The binder, a nanobody, covered a surface formed by a helix, several strands and their adjoining loops on a thioredoxin-like fold domain-containing protein from Thermodesulfobacteriaceae. The patch mixed exposed aromatic and aliphatic side chains with charged and polar ones.

Target sequence: MQRFVKVFGTGCLKCETLYENVKKAAQELGIEVFIEKVQDIKQMALFGVLKTPGLWIDGQLVSQGELLSVEDVKKLLSK

Starting nanobody: QVQLQESGGGLVQAGGSLRLSCAASGSIADVDIVTWYRQAPGKQREWVATMRGSTRKVYASSVEGRFTLSRDNAKNTVYLQMNSLKPEDTAVYYCNLATRRREYWGQGTQVTVSS

The two are predicted to dock like this:
């Protein structure tokens, strides 16, 4: 099953770190993910992202304003 | 399992209009987010427009004022009206429909704008 992930942010260090943590989490779980980086402010507002970084998985905003660890992301992707 | 099929693409002269359709094989009443993307040859996929619900719409700055999203739940179809087309709009256009649990992608429809 292929997962669709969006990482919201304007290119900040936390945003890039979250992106890398998602890649590593997917690798450790052995699953394929398509990850979109979303930096457009209008899109962020539409998706309800008020604080970066934001994390969207399969139709749901699951986190914002937090830098999730690889383990945190693995839990979210395993659901 | 919902399947999506885009249509309405084709060859059009600059300044012209096309309406793209994205027909779903089942009900789209539960679709919360509609997104159109496009991909020109040799380039990465580019965001075009997103609608949340039936009223909140945002567009990429390159298409704002020229493109309009809409949806018709009775026909299980979403639309992208493209006016004042430019050669740089040439791409394969994809629709993406997201519910609270799943996302669905179409196969794409080619739009070619000649100068």
């Amino acid at each position: 099953m292929q997962r669709f992930v969006k990482v919201f942010g304007t290119g900040c260090l936390k945003c890039e770190t979250l992106y890398e943590n998602v890649k590593k989490a997917a690798q450790e779980l052995g699953i394929e993910v398509f990850i979109e980086k979303v930096q457009d402010i209008k899109q962020m507002a539409l998706f309800g992202v008020l604080k970066t970084p934001g994390l969207w998985i399969d139709g749901q905003l699951v986190s914002q304003g937090e830098l999730l660890s690889v383990e945190d992301v693995k839990k979210l992707l395993s659901k | 399992q919902v399947q999506l099929q885009e249509s309405g693409g084709g060859l059009v002269q600059a300044g012209g209009s096309l309406r793209l359709s994205c027909a779903a094989s089942g009900s789209i009443a539960d679709v919360d987010i509609v997104t159109w993307y496009r991909q020109a040859p040799g380039k990465q996929r580019e965001w075009v427009a997103t609608m949340r619900g039936s009223t909140r719409k945002v567009y990429a700055s390159s298409v704002e004022g020229r493109f309009t999203l809409s949806r018709d739940n009775a026909k299980n179809t979403v639309y992208l009206q493209m006016n004042s087309l430019k050669p740089e709009d040439t791409a394969v256009y994809y629709c993406n429909l997201a519910t609270r649990r799943r996302e669905y992608w179409g196969q794409g429809t080619q739009v070619t704008v000649s100068s």

All structures and outcomes here were predicted by a model, with no experimental check. Numbering runs sequentially along each chain and follows no antibody scheme.

At the start, the binder's CDR2 lay along the target helix at K42, L46 and F47, while CDR3 reached target F4, W56 and Q60. Framework residues also took part, with binder Y37 hydrogen bonding to target K6 and E36. Each candidate was compared with its parent, the best design up to that point. Mutations always refer to the binder.

## Candidate 1: I33E and R102E

I33 in CDR1 packed against target F47 and W56, and R102 in CDR3 only grazed target D58. Changing both to glutamate gave a large predicted loss. The model found no binding pose it could trust. A carboxylate probably suited the aromatic pair poorly, and the other glutamate may have repelled target D58.

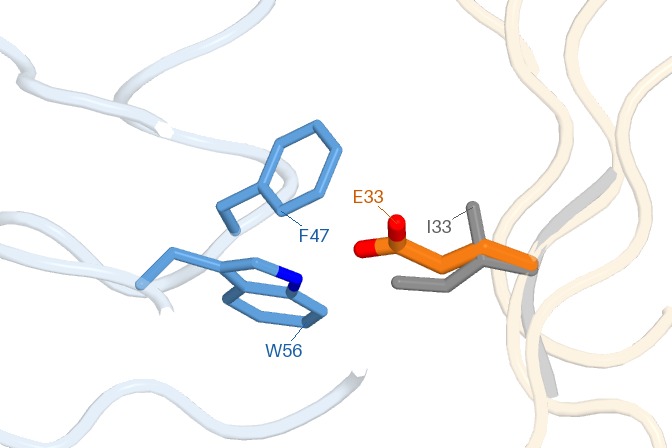
I33E near target F47 and W56, overlaid on the parent's pose, with the old side chain gray, the new one orange and target residues blue. Throughout, dashed lines are the polar contacts of just the one model drawn; the discussion ignores those that don't recur across predictions.

## Candidate 2: V58W and R100L

V58 in CDR2 rested on target K42 and L46, while the backbone of R100 in CDR3 hydrogen bonded to target Q60. This candidate was much less likely to bind, by the model. No reliable pose emerged. Tryptophan may have been too bulky against the helix, though the lost arginine could also have mattered.

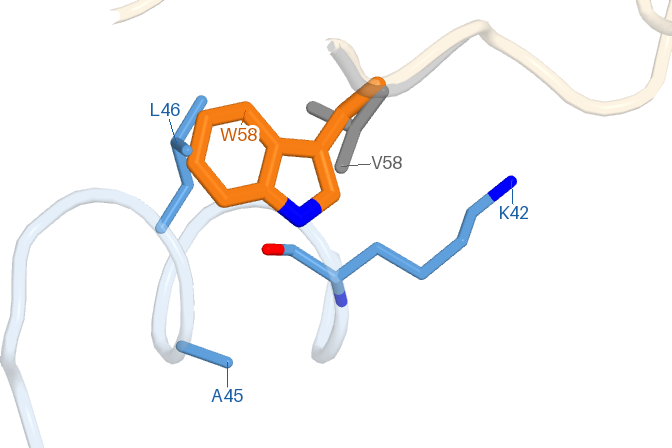
V58W overlaid on the parent's pose, beside target K42, A45 and L46.

## Candidate 3: R52K and T99L

R52 in CDR2 packed on target L46 and hydrogen bonded to the backbone of target L46 and F47. T99 in CDR3 brushed target D58 and G59. The prediction was essentially unchanged, and the parent stayed.

K52 kept the packing without the hydrogen bonds, L99 made no lasting contact, and binder R101 gained a hydrogen bond to target Q60. A long, positive side chain may have been enough at 52, or the new bond may have compensated.

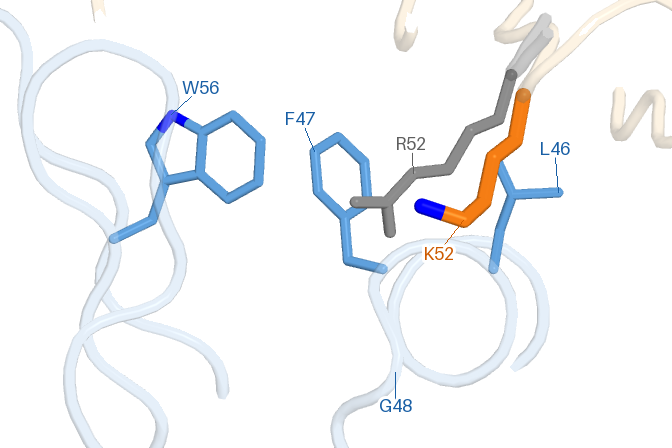
R52K with target L46, F47, G48 and W56.

## Candidate 4: R56H and R100S

R56 in CDR2 lay against target L46, and R100 met target Q60 through its backbone. With both arginines replaced, the candidate was expected to be a weaker binder. Its placement on the target was uncertain. Both new side chains were shorter and largely uncharged, so reach or charge may have been missed.

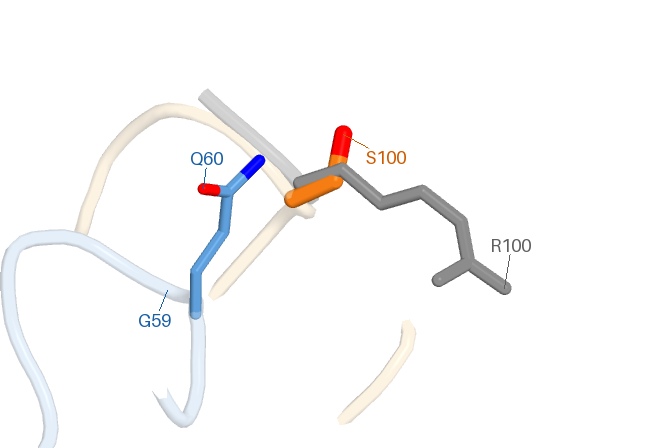
R100S near target G59 and Q60.

## Candidate 5: T50Q and R52M

T50 in CDR2 sat against target L46 and F47, the same residues whose backbone R52 bonded to. A large predicted loss followed, and the model could not settle on a pose. Glutamine may have crowded the hydrophobic patch, while methionine lacked the charge and hydrogen bond donors that arginine and lysine share.

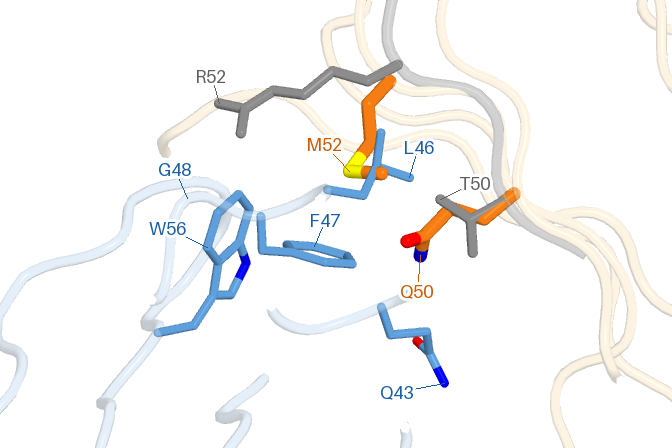
T50Q and R52M overlaid on the parent's pose, with target Q43, L46, F47, G48 and W56.

## Candidate 6: R102H and E103I

In CDR3, R102 lightly touched target D58, and E103 packed on target F4 and hydrogen bonded to target W56. The pair produced a predicted gain and became the new parent.

I103 packed against target F4, W56 and D58, whereas H102 had no steady contact. Elsewhere, binder V58 picked up target Q43, and R52 lost its bond to the target F47 backbone. Replacing an acid with a hydrophobic side chain beside aromatic rings and an aspartate was a plausible cause, though neither mutation was tested alone.

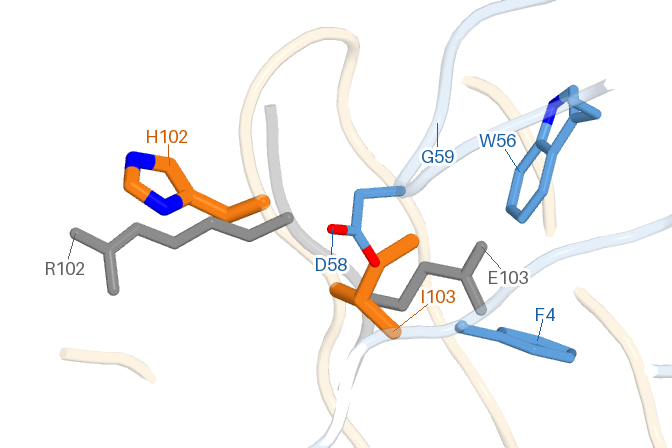
E103I and R102H with target F4, W56, D58 and G59.

## Candidate 7: R52N and I103L

R52 still packed on target L46 and bonded to its backbone, and I103 lay against target F4, W56 and D58. The model rated this candidate far less likely to bind and gave no dependable pose. Asparagine may have been too short to reach the helix, or leucine's different branching may have fitted poorly at 103.

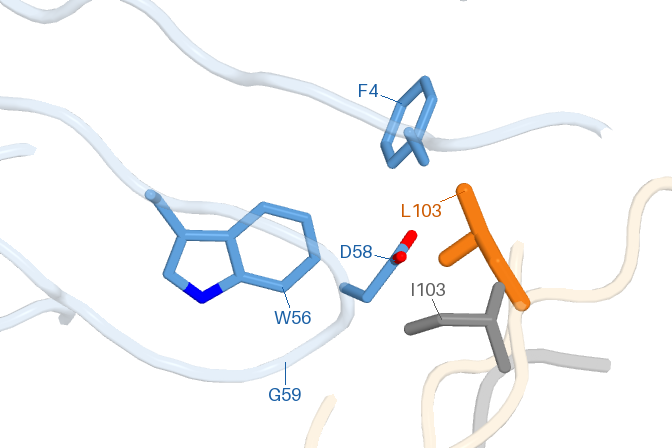
I103L beside target F4, W56, D58 and G59.

## Candidate 8: R56L and I103D

These mutations replaced the arginine on target L46 and the isoleucine on target F4, W56 and D58. A much weaker binder was expected, with no convincing pose. Aspartate would have put negative charge back beside target D58 while removing hydrophobic surface. Losing R56 may have added to the cost.

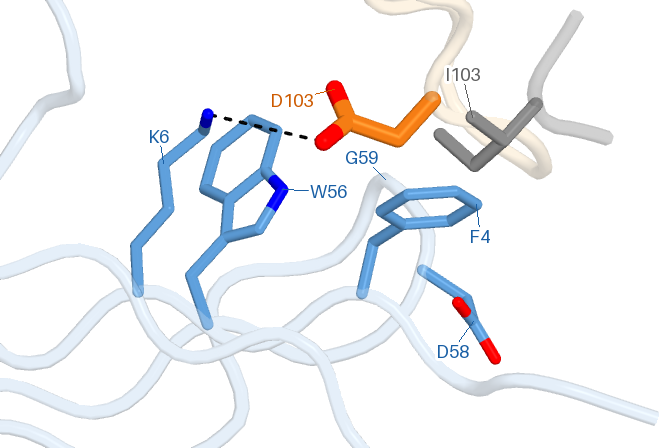
I103D with target F4, K6, W56, D58 and G59.

## Candidate 9: R56F and V58H

Both positions faced the target helix, R56 at L46 and V58 at K42 and Q43. The predicted loss was large, and the model could not place the binder with confidence. Rigid rings may have fitted badly where a flexible arginine and a small valine had been.

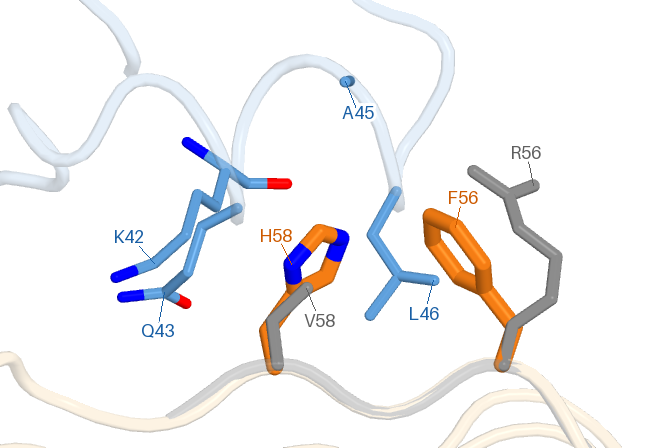
R56F and V58H overlaid on the parent's pose, along target K42, Q43, A45 and L46.

## Candidate 10: Y59F and I103V

Y59 in CDR2 hydrogen bonded to target K42 through its backbone, and I103 packed on target F4, W56 and D58. This candidate was more likely to bind, by the model, and both mutations were carried forward.

F59 kept the backbone bond, which needed no hydroxyl. V103 still packed on target F4 and D58, but no longer on W56. Valine preserved isoleucine's hydrophobic, β-branched character, though the contacts did not explain the improvement or show which mutation supplied it.

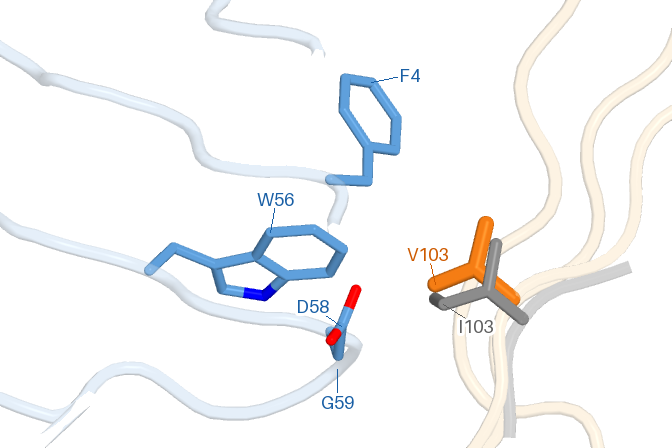
I103V with target F4, W56, D58 and G59.

## Candidate 11: A98Y and R100K

A98 in CDR3 packed against target W56, and the R100 backbone bonded to target Q60. The outcome was a large predicted loss. Y98 reached both target F4 and W56, but K100 lost the Q60 bond and merely skimmed target D58. The larger ring may have displaced the loop, offsetting its extra packing.

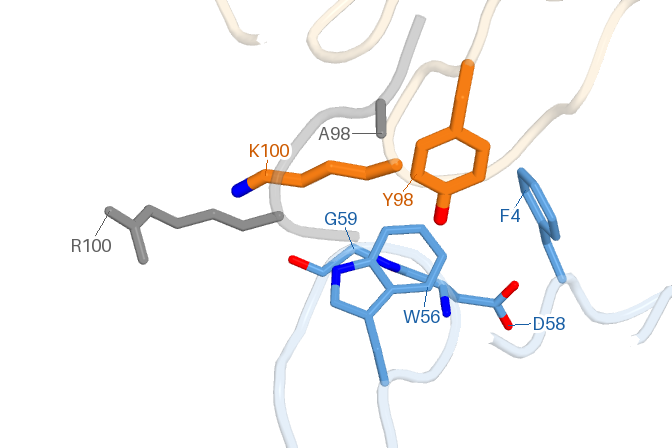
A98Y and R100K near target F4, W56, D58 and G59.

## Candidate 12: R56Q and R101Y

R56 packed on target L46, while R101 in CDR3 made only glancing contact with target D58. The candidate was expected to bind more weakly.

Q56 stayed on target L46, and Y101 brushed target D58 and Q60. Binder W105 gained packing on target F34, but I33 came off target W56. A shift in how the binder sat, or the removal of positive charge, may have been responsible.

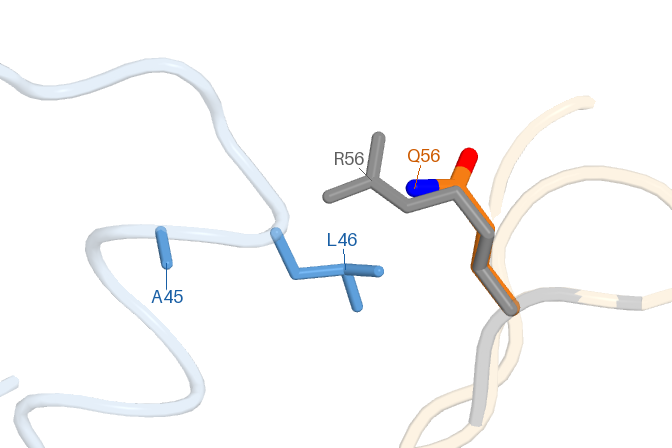
R56Q beside target A45 and L46.

## Candidate 13: T50R and R52L

T50 packed on target L46 and F47, and R52 held target L46 by packing and a bond to its backbone. Binding became far less likely, by the model, and no trustworthy pose remained. Arginine at 50 probably needed more room than threonine, and leucine at 52 offered neither charge nor a hydrogen bond donor.

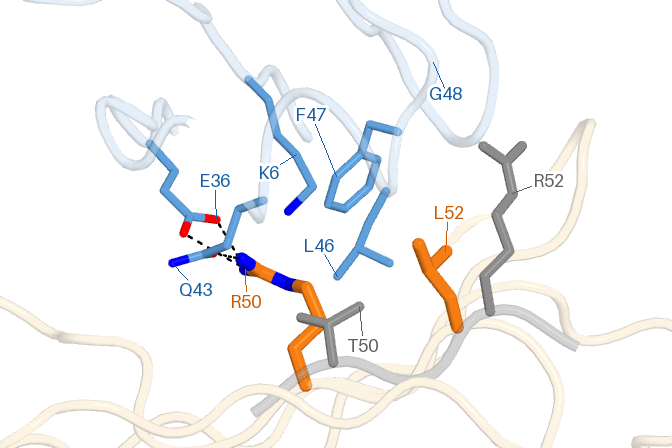
T50R and R52L with target K6, E36, Q43, L46, F47 and G48.

## Candidate 14: R100W and R101L

R100 bonded to target Q60 through its backbone, and R101 grazed target D58. Making both hydrophobic led to a large predicted loss. W100 and L101 kept those same contacts, so the contacts did not account for it. Less positive charge near target D58 was one possible reason.

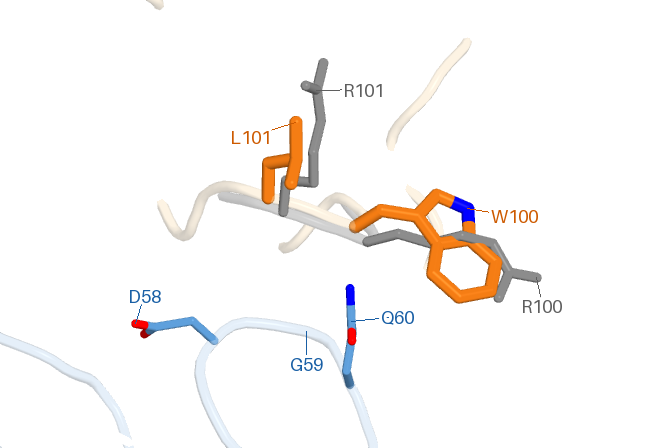
R100W and R101L near target D58, G59 and Q60.

## Candidate 15: R56L and R100K

The arginines on target L46 and Q60 were changed together, and a weaker binder was predicted. K100 kept the backbone bond to target Q60, but L56 scarcely reached target L46, and binder I33 lost its packing on target W56. Leucine apparently could not stand in for the long arm of arginine, although the lysine may have shared the cost.

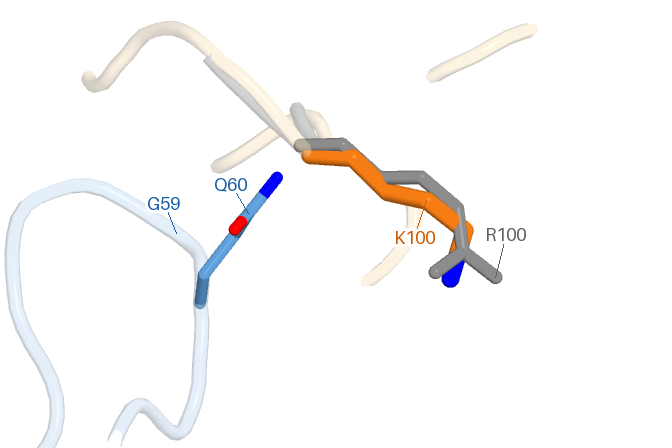
R100K beside target G59 and Q60.

## Candidate 16: A29S and R56L

A29 in CDR1 had no steady contact with the target, and R56 rested on target L46. The result was a predicted loss.

S29 also stayed clear, while L56 made only faint contact with target L46. Binder I33 again left target W56, and W105 picked up target F34. With position 29 off the interface, R56L was the likelier cause.

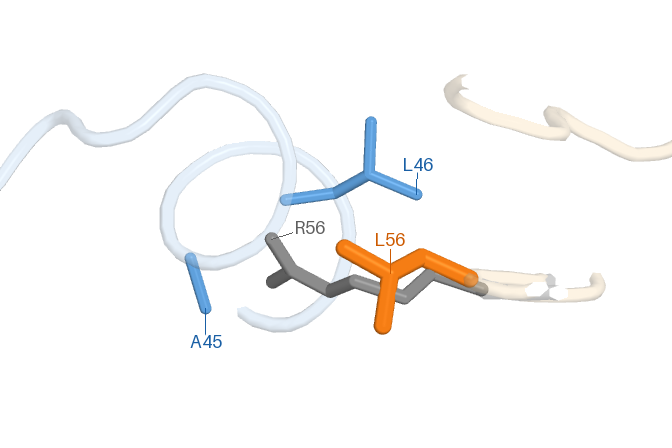
R56L with target A45 and L46.

## Candidate 17: R56D and H102R

R56 packed on target L46, and H102 sat at the fringe of target D58. This combination was less likely to bind, by the model. The restored R102 touched target D58 just as lightly, D56 hardly met target L46, and binder I33 lost target W56. A short acid was probably a poor partner for the leucine.

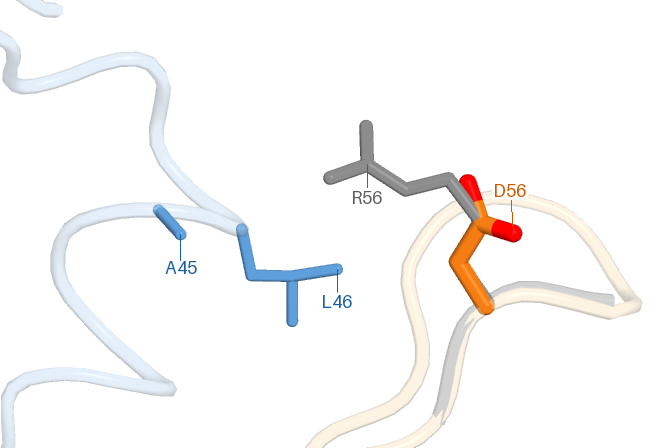
R56D near target A45 and L46.

## Candidate 18: R56M and T99E

R56 lay on target L46, and T99 skimmed target D58 and G59. The candidate was expected to be a far weaker binder.

M56 kept the packing, and E99 stayed at the edge of the same target loop. Binder R101 and H102 formed backbone-to-backbone hydrogen bonds with target D58, while R100 traded its bond to target Q60 for packing. I33 again lost target W56. An acid near target D58 may have rearranged CDR3, and packing alone seemed insufficient at binder position 56.

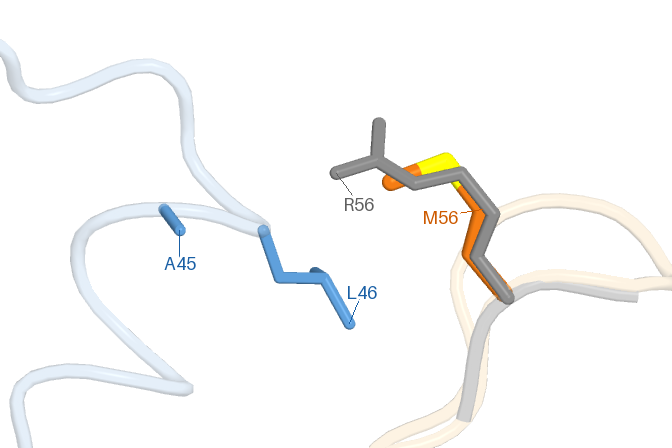
R56M beside target A45 and L46.

## Candidate 19: N96I and R100Q

N96, at the base of CDR3, just touched target F4, and the R100 backbone bonded to target Q60. The model predicted a large loss and offered no reliable pose. Isoleucine may have disturbed the base of the loop, or the arginine may have been missed, but the two effects could not be separated.

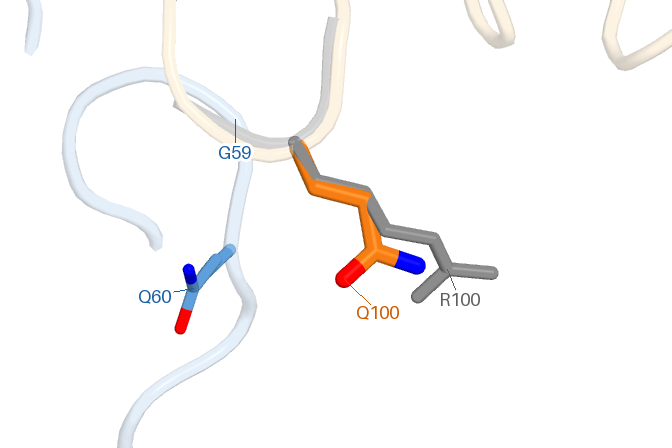
R100Q overlaid on the parent's pose, near target G59 and Q60.

## The best design

Candidate 10 was the best overall, differing from the start by Y59F, R102H and E103V. It was expected to be a much stronger binder than the starting nanobody, although confidence in its modelled interface was only moderate.

Final nanobody: QVQLQESGGGLVQAGGSLRLSCAASGSIADVDIVTWYRQAPGKQREWVATMRGSTRKVFASSVEGRFTLSRDNAKNTVYLQMNSLKPEDTAVYYCNLATRRHVYWGQGTQVTVSS

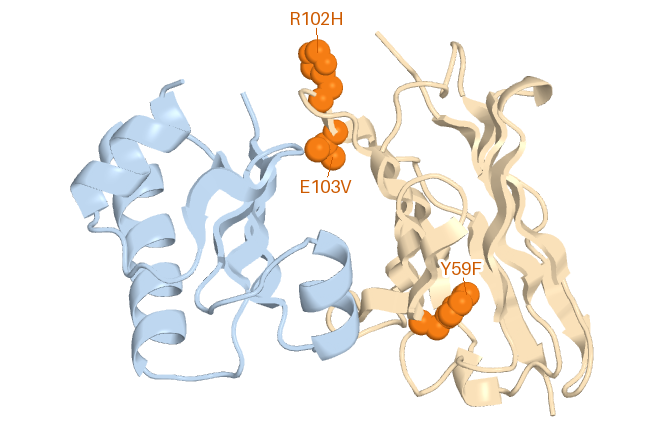
The whole final complex, with the target pale blue, the binder pale orange and the side chains that differ from the start as orange spheres.

## What this target wants

The predictions favored compact side chains on the target's hydrophobic patches. Binder I33 covered target F47 and W56, T50 covered target L46 and F47, and A98 rested on target W56. Both improvements included a β-branched hydrophobic residue, isoleucine or valine, at binder position 103, against target F4 and D58.

Along the target helix, the model favored a long, positive side chain at binder position 52, arginine at 56 and a small valine at 58. Every candidate that replaced R56 fared worse, and wherever a pose was retained, I33 also came off target W56. Every candidate that replaced R100 fared worse too, even when its backbone bond to target Q60 survived.

The remaining contacts stayed in place from start to finish. The binder's position 59 backbone bonded to target K42, and E64 formed a salt bridge with it. Binder Y37 bonded to target K6 and E36, W47 packed on target D40 and Q43, and W105 packed on target F4. These framework residues were never varied.

The predictions argued against acids at binder position 33 or near target D58, bulkier residues at binder positions 50, 58 and 98, and removing the positive charge from CDR2 or the tip of CDR3. Because mutations always came in pairs, each of these preferences remains an inference.